Changing an antibody Fv against a helix-turn-helix regulator

The target, a helix-turn-helix transcriptional regulator from Rhodobacterales, or possibly one domain of it: MDIPSARQIIAARALLGINQEKMAEGSGVAIATIRRFEASGSQAKAEVSYRVSTMLKLISFLESRGIQFLFEEDAVGVKLNK

The starting antibody Fv: VH: QVQLVQSGAEVKKPGASVKVSCKASGYTSRILMISWVRQAPGQGLEWMGVIIGGDLTEYAQKLQGRVTMTTDTSTSTAYMELRSLRSDDTAVYYCARIIFSGMGVWGQGTTVTVSS VL: DIQMTQSPSSLSASVGDRVTITCRASEDISNSLSWYQQKPGKAPKLLIYASNSLQTGVPSRFSGSGSGTDFTLTISSLQPEDFATYYCQQIKDPITFGQGTKLEIK

Co-folded model of the target and the binder:
């Protein structure tokens, strides 16, 4: 599945040096939604219902800032292209 | 730069299905984000749905149950299948790359004609 | 679904005129609105996103304004190549287009 996990989103935000509030501001996603999504990541045996609009906005914002999500056979990750 | 090339025109009978392909080139992200929009002759744009990353989909409520969107990431190709076709499904079908700000890159369109 | 209503449905104007097209959302969409231009036989072209941001390569005579429920596309000095149909689109939840405004040159 080529959808970023909550942990990949957290890592991406850390690479950019921004907090959840700045990500909400830049992406247009409500802060409560970001907090809920990121909180689900380390306990992700529950299926979090992802709204398409949320994932679209987060991925678009992070990629516009140089983030690249990695989905390899033996690894997942995030890098920042400068 | 991103380019989207769609499959060719289709002529179908009522009750059949149609599957339109949309091949992306120049797409640098591993996450394909494609929206589908149709336009009946002389009519406005109608959003059909969106697929993100191969399995996250949302469909227009009017089409729920009749439409399926998929991707093949190995070929960077998105697909839209519309089932149980009716004459009012006659339209040009577009795929578009979608980001948070909208649909900046569009395919050339695929004409689907449904007639008895 | 969020309904998008454009006004007017069509209009005629002369080269050099200032043209204004409006779009009203059935609920608050903040700035999640885009404008598209479509010429006959062609795919739509994105003009404005986030209510007032000009897409790269779009002439500066195009501008957008508004927030919440009421939005405006303005062409400051109409050119012959601006003959087209214009659509607004919300991207807040999920995605809907206005019905279109056909701009004809007198």
């Amino acid at each position: 599945m080529d959808i970023p996990s909550a942990r990949q989103i957290i890592a991406a935000r850390a690479l950019l040096g921004i907090n959840q509030e700045k990500m909400a501001e830049g992406s247009g996603v409500a802060i409560a939604t970001i907090r809920r999504f990121e909180a689900s990541g380390s306990q992700a045996k529950a299926e979090v219902s992802y709204r398409v609009s949320t994932m679209l906005k987060l991925i678009s914002f992070l990629e516009s800032r140089g983030i690249q999500f990695l989905f390899e056979e033996d690894a997942v990750g995030v890098k920042l292209n400068k | 730069q991103v380019q989207l090339v769609q499959s060719g025109a289709e002529v179908k009978k009522p009750g059949a299905s149609v599957k339109v392909s949309c091949k992306a080139s120049g797409y640098t992200s591993r996450i394909l984000m494609i929206s589908w929009v149709r336009q009946a002759p002389g009519q406005g744009l109608e959003w059909m749905g969106v697929i993100i990353g191969g399995d996250l989909t949302e469909y227009a409520q009017k089409l729920q149950g009749r439409v399926t969107m998929t991707t093949d990431t190995s070929t960077s190709t998105a697909y839209m299948e519309l089932r149980s076709l009716r004459s009012d499904d006659t339209a040009v079908y577009y795929c578009a790359r979608i980001i948070f700000s909208g649909m900046g890159v569009w395919g050339q369109g695929t004409t689907v004609t449904v007639s008895s | 679904d969020i309904q998008m209503t454009q006004s007017p449905s069509s209009l005629s104007a002369s080269v050099g005129d200032r043209v204004t097209i409006t779009c009203r959302a059935s609920e608050d969409i903040s700035n999640s609105l885009s404008w598209y231009q479509q010429k006959p036989g062609k795919a739509p072209k994105l003009l404005i996103y986030a209510s007032n941001s000009l897409q790269t390569g779009v002439p500066s005579r195009f501008s957008g304004s508004g927030s919440g429920t009421d939005f405006t596309l303005t062409i400051s000095s109409l050119q012959p190549e601006d003959f087209a149909t214009y659509y607004c689109q919300q991207i807040k939840d999920p995605i809907t287009f206005g019905q279109g405004t056909k701009l004809e040159i007198k």

Numbering is sequential along each chain. Binder residues are marked VH or VL, and all others belong to the target. Nothing here was made or measured; structures and binding outcomes alike were computed.

The site centred on a target helix, flanked by the N-terminal loop and a strand. VH Ile31 lay against Pro4, Ile59, Phe69 and Phe71, while VH Ile52 and VH Leu56 met Ile3 and Val52. VH Met33, VH Ile98 and VL Ile91 gathered around target Leu56, and VL Asp93 formed a salt bridge with Arg51. The starting Fv served as the first working design.

The binder carrying VH Ile52 to Val and VL Asp93 to Tyr was predicted to roughly match the working design. The shorter valine kept target Leu56 but no longer reached Ile3 or Val52, and the tyrosine traded the salt bridge for packing on Ser53. The contacts do not explain why these losses cost so little. Neither change was kept.

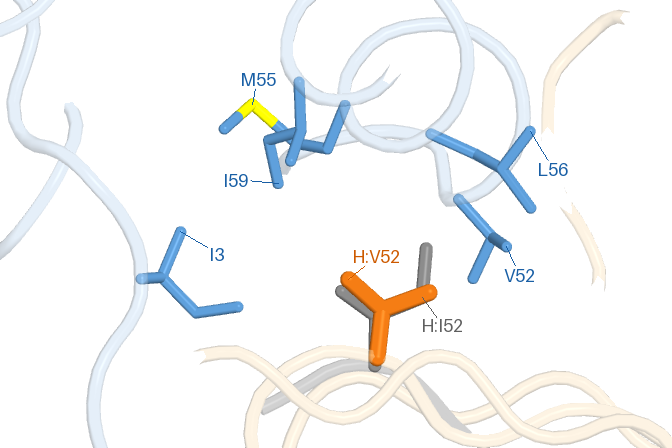
VH Ile52 to Val near target Ile3, Val52 and Leu56, with the old side chain gray, the new one orange and target residues blue. Throughout, dashed lines are the polar contacts of just the one model drawn; the text goes by what most predictions agree on, which may be fewer bonds.

The VH Gly53 to Val and VH Leu56 to Arg variant was predicted to bind far worse, and could not be placed reliably. The glycine had sat at the edge of Asp2 and Ile3, where a branched side chain may not fit, and the arginine brought charge to a hydrophobic patch.

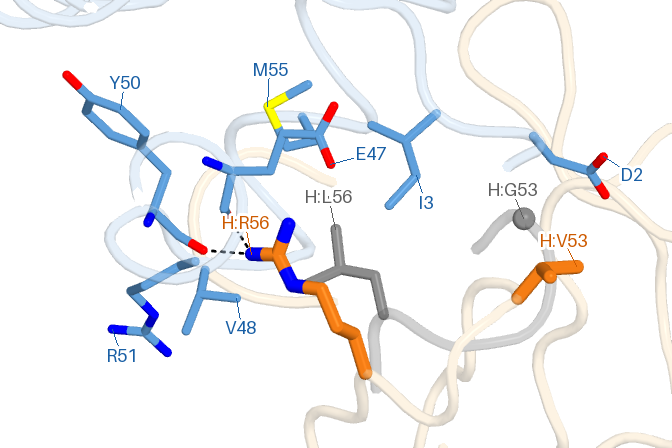
VH Gly53 to Val and VH Leu56 to Arg near target Asp2, Ile3 and Met55.

With VH Gly54 to Ser and VL Ser32 to His, affinity was expected to increase, and this became the working design. The new serine only grazed Asp2, and the histidine, like its predecessor, only grazed Lys57. In CDR-H1, VH Ser29 traded its hydrogen bond to Glu63 for packing on Gln68, VH Arg30 moved from Phe71 to Glu63, and the VH Ile31 backbone bonded to Glu63. The benefit may therefore have been indirect.

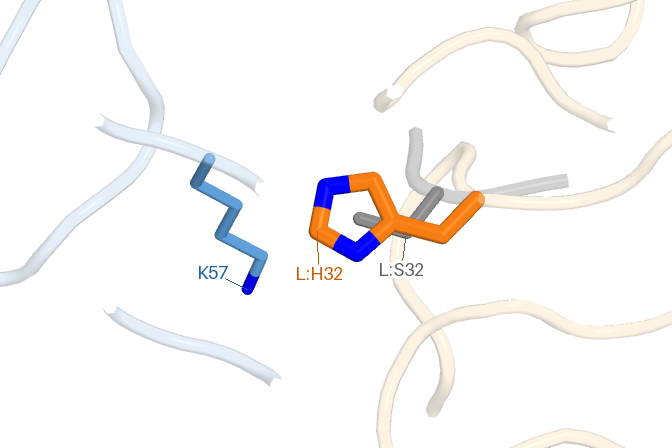
VL Ser32 to His beside target Lys57.

The binder carrying VH Ile31 to Leu and VH Leu56 to Arg fell far below the working design in predicted binding, and its pose shifted. Although leucine is an isomer of isoleucine, it lost the packing on Pro4, Ile59, Phe69 and Phe71. The arginine kept Ile3 and bonded to the Tyr50 backbone, but left Val52 and Met55. New polar contacts from VH Glu58 apparently could not replace the hydrophobic ones.

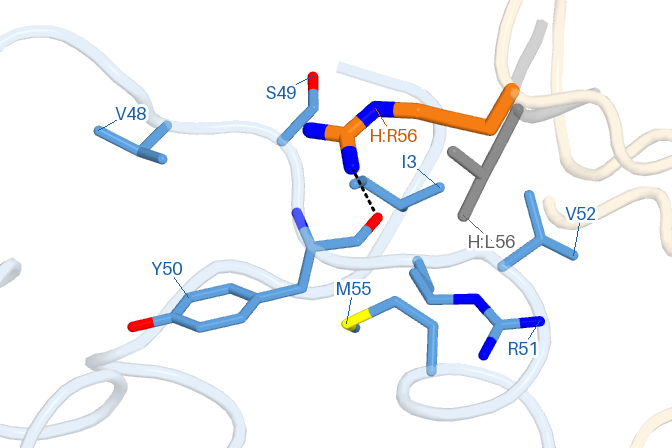
VH Leu56 to Arg among target Ile3, Tyr50, Val52 and Met55.

The VH Gly53 to Asn and VH Phe100 to Ser variant also bound far worse in the modelling. The asparagine bonded to the Asp2 backbone, while the serine lost the phenylalanine's packing on Lys57 and backbone bond to Ser60. The pose moved and CDR-H1 gave up its recent gains, so an added hydrogen bond did not mean a better overall fit.

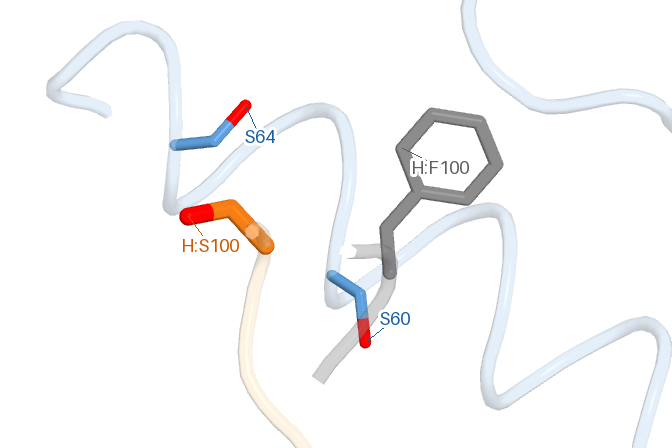
VH Phe100 to Ser near target Ser60 and Ser64, with the old binder laid onto the new pose.

After VH Asp55 to Thr and VL Lys92 to Asn, predicted affinity rose, and both changes were carried forward. The lysine had hovered near target Lys57, and the neutral asparagine now hydrogen-bonded to it. The threonine made only glancing contact, but removed a negative charge near Asp2. Each change may have eased a repulsion between like charges.

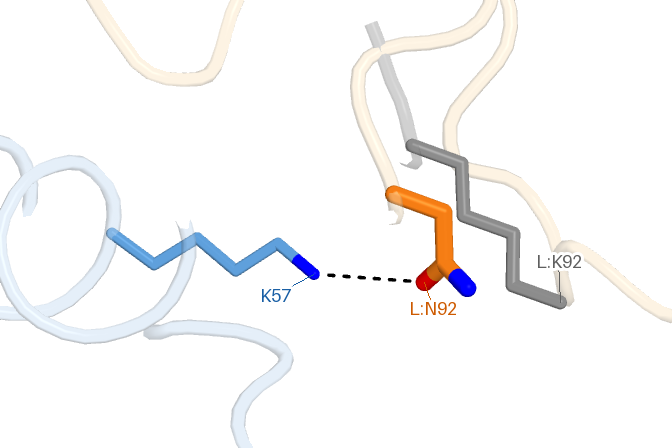
VL Lys92 to Asn beside target Lys57.

The binder carrying VH Gly53 to Pro and VH Leu56 to Trp was predicted to underperform the working design badly, with no dependable pose. Proline restricts a backbone that glycine leaves flexible, and tryptophan is much bulkier than the leucine that had fitted against Ile3, Tyr50, Val52 and Met55. Either could have disturbed CDR-H2.

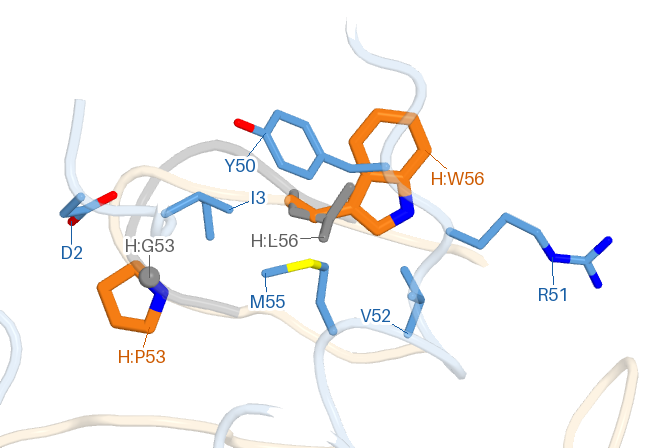
VH Gly53 to Pro and VH Leu56 to Trp near target Asp2, Ile3 and Met55, laid onto the earlier design's pose.

The VH Ile52 to Glu and VH Ser54 to Lys variant was computed to bind far worse, again without a trustworthy pose. The isoleucine had rested among Ile3, Val52, Met55 and target Leu56, where burying a carboxylate would probably be costly. The lysine, though opposite in charge to Asp2, replaced a serine that by now hydrogen-bonded to that residue.

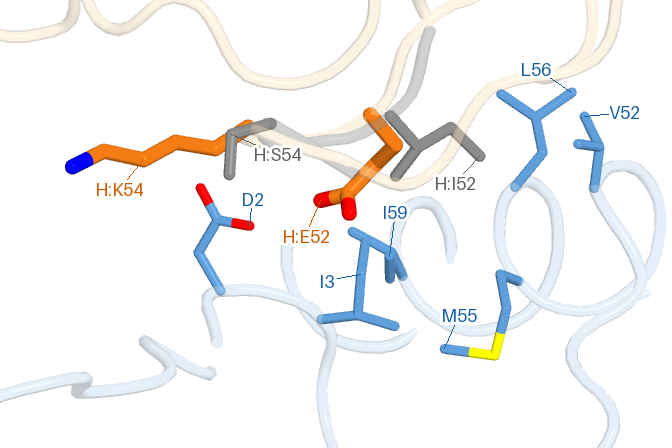
VH Ile52 to Glu and VH Ser54 to Lys near target Asp2, Ile3 and Leu56, laid onto the earlier design's pose.

With VH Ile31 to His and VH Ile52 to Met, expected affinity dropped steeply. The histidine kept Pro4, Ile59 and Phe71 and bonded to the Asp2 backbone, but lost Phe69 and the bond to Glu63. The methionine reached Ile59 while leaving Val52 and target Leu56. Both still packed, which suggests that shape mattered as well as contact.

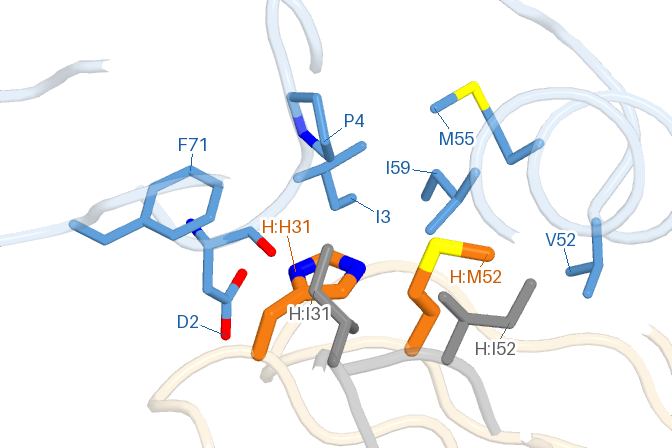
VH Ile31 to His and VH Ile52 to Met near target Pro4, Met55, Ile59 and Phe71.

The binder carrying VH Ile52 to Phe and VH Leu56 to Thr trailed the working design by a wide predicted margin, and its placement was uncertain. A rigid ring may have crowded the surface at Val52 and Met55, while the small, polar threonine offered less to cover it.

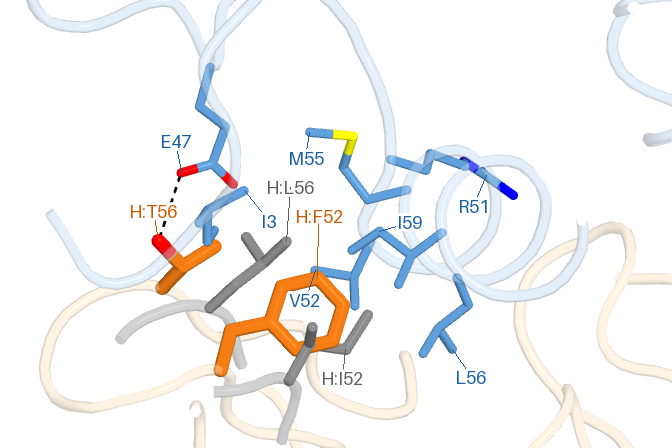
VH Ile52 to Phe and VH Leu56 to Thr near target Ile3, Val52 and Met55.

The VH Ile52 to Thr and VH Leu56 to Gly variant was likewise predicted to bind far worse, and found no convincing pose. Threonine is branched like isoleucine but smaller and polar, and glycine has no side chain, so much of the hydrophobic cover for Ile3, Val52 and Met55 was presumably gone.

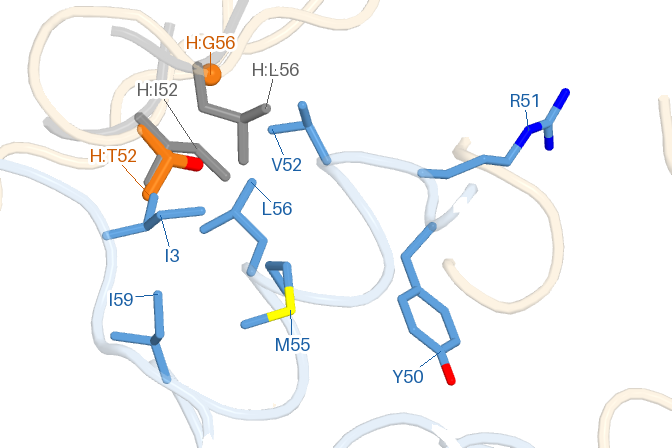
VH Ile52 to Thr and VH Leu56 to Gly near target Ile3, Val52 and Met55.

With VH Leu56 to Arg and VL Ile91 to Val, affinity was expected to decrease. The arginine again gave up Val52 and Met55 while bonding to the Tyr50 backbone, and the shorter valine only brushed target Leu56. The decline was milder than in the earlier arginine variants, hinting that their changes at VH 31 and VH 53 had added to the harm.

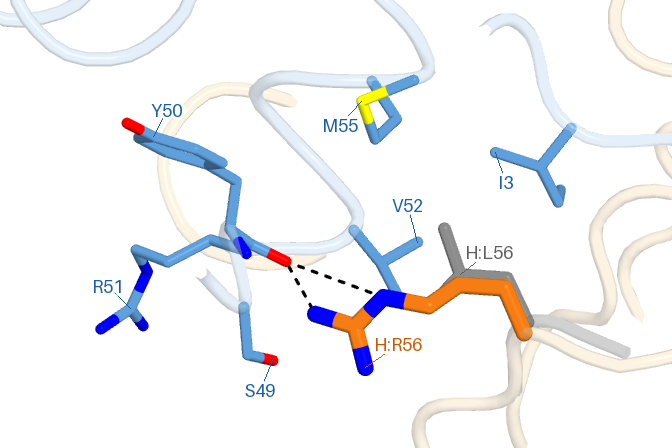
VH Leu56 to Arg near target Ile3, Tyr50, Val52 and Met55.

The binder carrying VH Phe100 to Leu and VL Asn31 to Phe was predicted to outperform the working design, and replaced it. The leucine packed on Ser64 instead of Lys57, and neighbouring VH Ser101 took over the bonding to Ser60. The new phenylalanine lay on Gly28, which the asparagine had not engaged, and VL Asn92 added a backbone bond to Lys57. The gain may have come from this wider resettling.

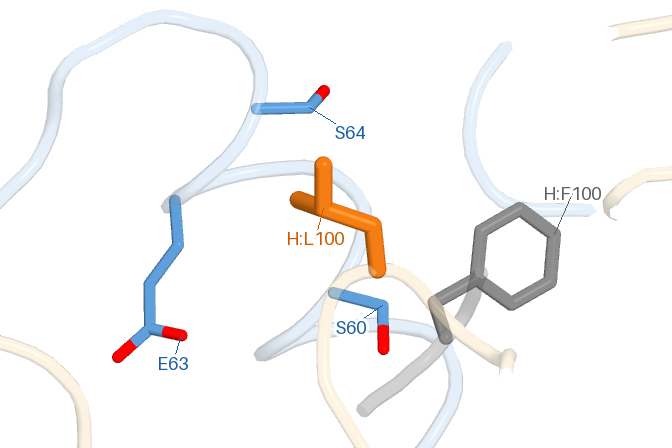
VH Phe100 to Leu near target Ser60, Glu63 and Ser64, with the old binder laid onto the new pose.

The VH Leu100 to Asp and VL Phe31 to Met variant was predicted to bind about as well, and was not adopted. The packing on Ser64 and Gly28 both faded, so neither contact seemed essential. VH 100 even accepted a charge, which also cast suspicion on VH Asn53 in its earlier pairing with VH Ser100.

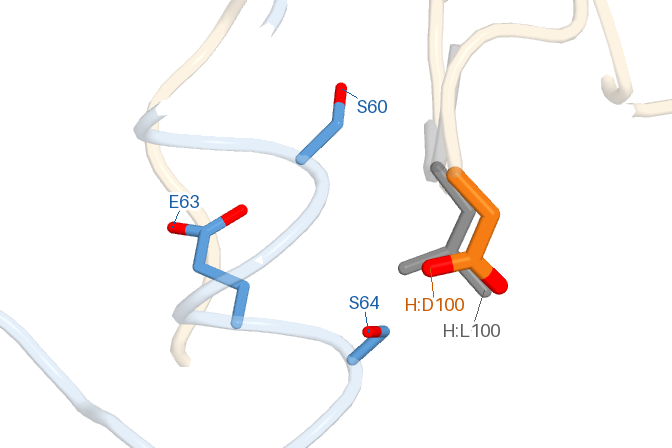
VH Leu100 to Asp near target Ser60, Glu63 and Ser64.

After VH Ile31 to Lys and VH Leu56 to Trp, computed affinity fell sharply and the pose shifted. The tryptophan packed broadly, reaching Ala46 and Glu47, but the lysine abandoned the hydrophobic cluster around Ile59 and Phe69, and VH Met33 lost Ile59 too. New salt bridges to Asp2 and Arg51 apparently did not compensate.

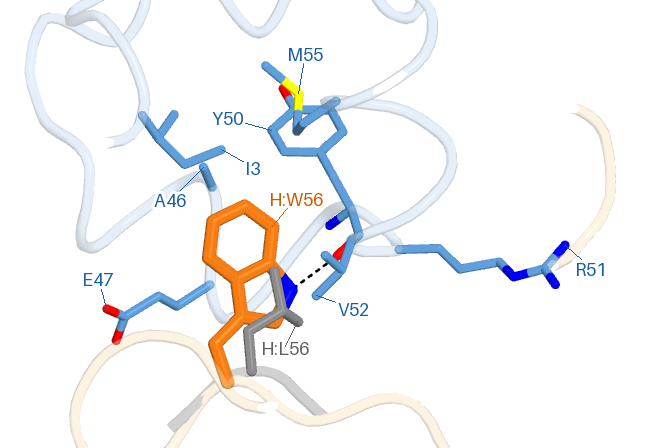
VH Leu56 to Trp near target Ala46, Glu47 and Met55, with the old binder laid onto the new pose.

The binder carrying VH Thr55 to Glu and VL Asp93 to Leu was about level with the working design in predicted binding, and was set aside. The glutamate put a like charge near Asp2, while the leucine exchanged the Arg51 salt bridge for packing on Val52 and Ser53. That packing, and new VH Leu100 contacts with Ser27 and Lys57, may have offset the losses.

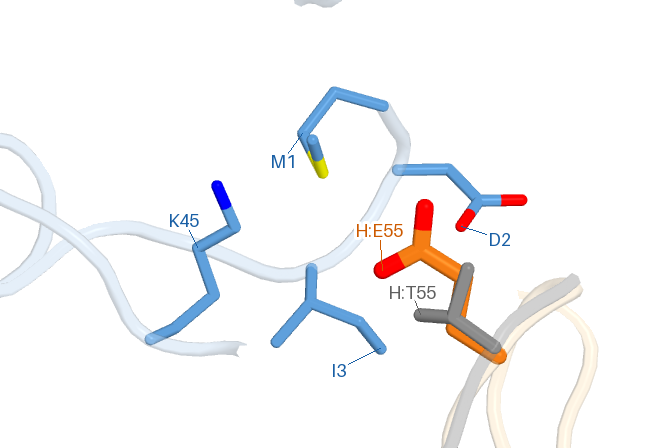
VH Thr55 to Glu near target Met1, Asp2 and Lys45.

The VH Ile31 to Val and VH Leu100 to Val variant was modelled as binding about equally well, leaving the working design unchanged. VH Val31 lost Phe71 but kept Pro4, Ile59, Phe69 and the backbone bond to Glu63, perhaps because it branches at the beta carbon as isoleucine does. VH Val100 only skimmed Ser60 and Ser64.

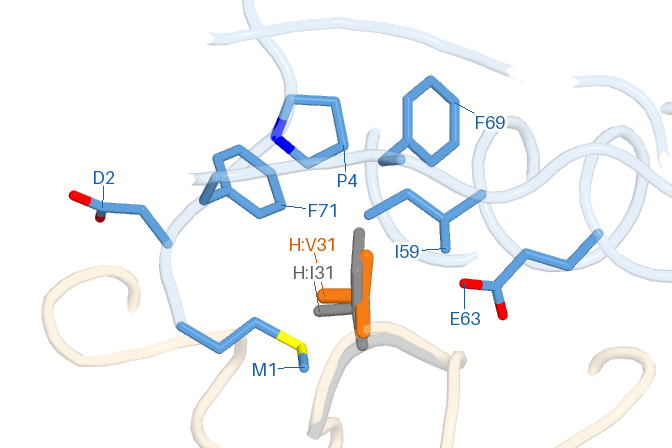
VH Ile31 to Val near target Pro4, Ile59, Phe69 and Phe71.

The best design overall combined VH Gly54 to Ser, VH Asp55 to Thr, VH Phe100 to Leu, VL Asn31 to Phe, VL Ser32 to His and VL Lys92 to Asn. It had a confidently modelled interface and was predicted to bind far better than the starting Fv.

Its sequence: VH: QVQLVQSGAEVKKPGASVKVSCKASGYTSRILMISWVRQAPGQGLEWMGVIIGSTLTEYAQKLQGRVTMTTDTSTSTAYMELRSLRSDDTAVYYCARIILSGMGVWGQGTTVTVSS VL: DIQMTQSPSSLSASVGDRVTITCRASEDISFHLSWYQQKPGKAPKLLIYASNSLQTGVPSRFSGSGSGTDFTLTISSLQPEDFATYYCQQINDPITFGQGTKLEIK

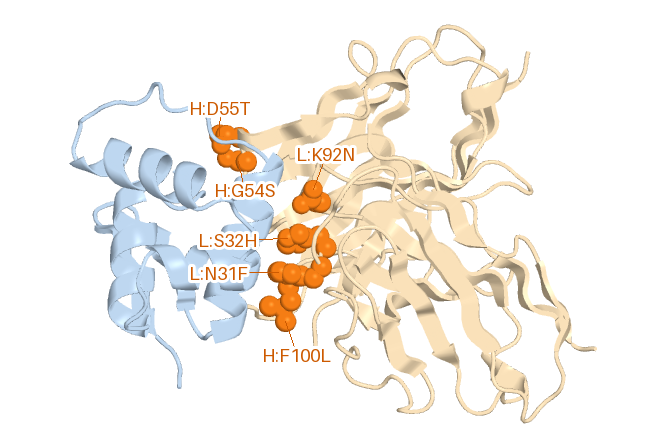
The final complex, with the target pale blue, the binder pale orange and side chains that differ from the start as orange spheres.

Since every variant paired two changes, preferences at single positions remain inferences. The predictions favored a well-fitted aliphatic core: isoleucine or valine at VH 31 against Pro4, Ile59 and Phe69, the same at VH 52 against target Leu56, and leucine at VH 56 against Ile3, Tyr50, Val52 and Met55. They also favored keeping glycine at VH 53. Variants with charged, aromatic, polar or differently shaped replacements at these positions all fared worse, even when they gained hydrogen bonds or salt bridges.

The predicted gains came around that core, in designs with small neutral residues at VH 54 and VH 55 beside Asp2, histidine at VL 32 and asparagine at VL 92 against Lys57, and VH Ser101 bonded to Ser60. VH 100, VL 31 and VL 93 tolerated varied side chains. For this target, the predictions favored preserving the hydrophobic fit and refining its rim with neutral hydrogen-bonding partners.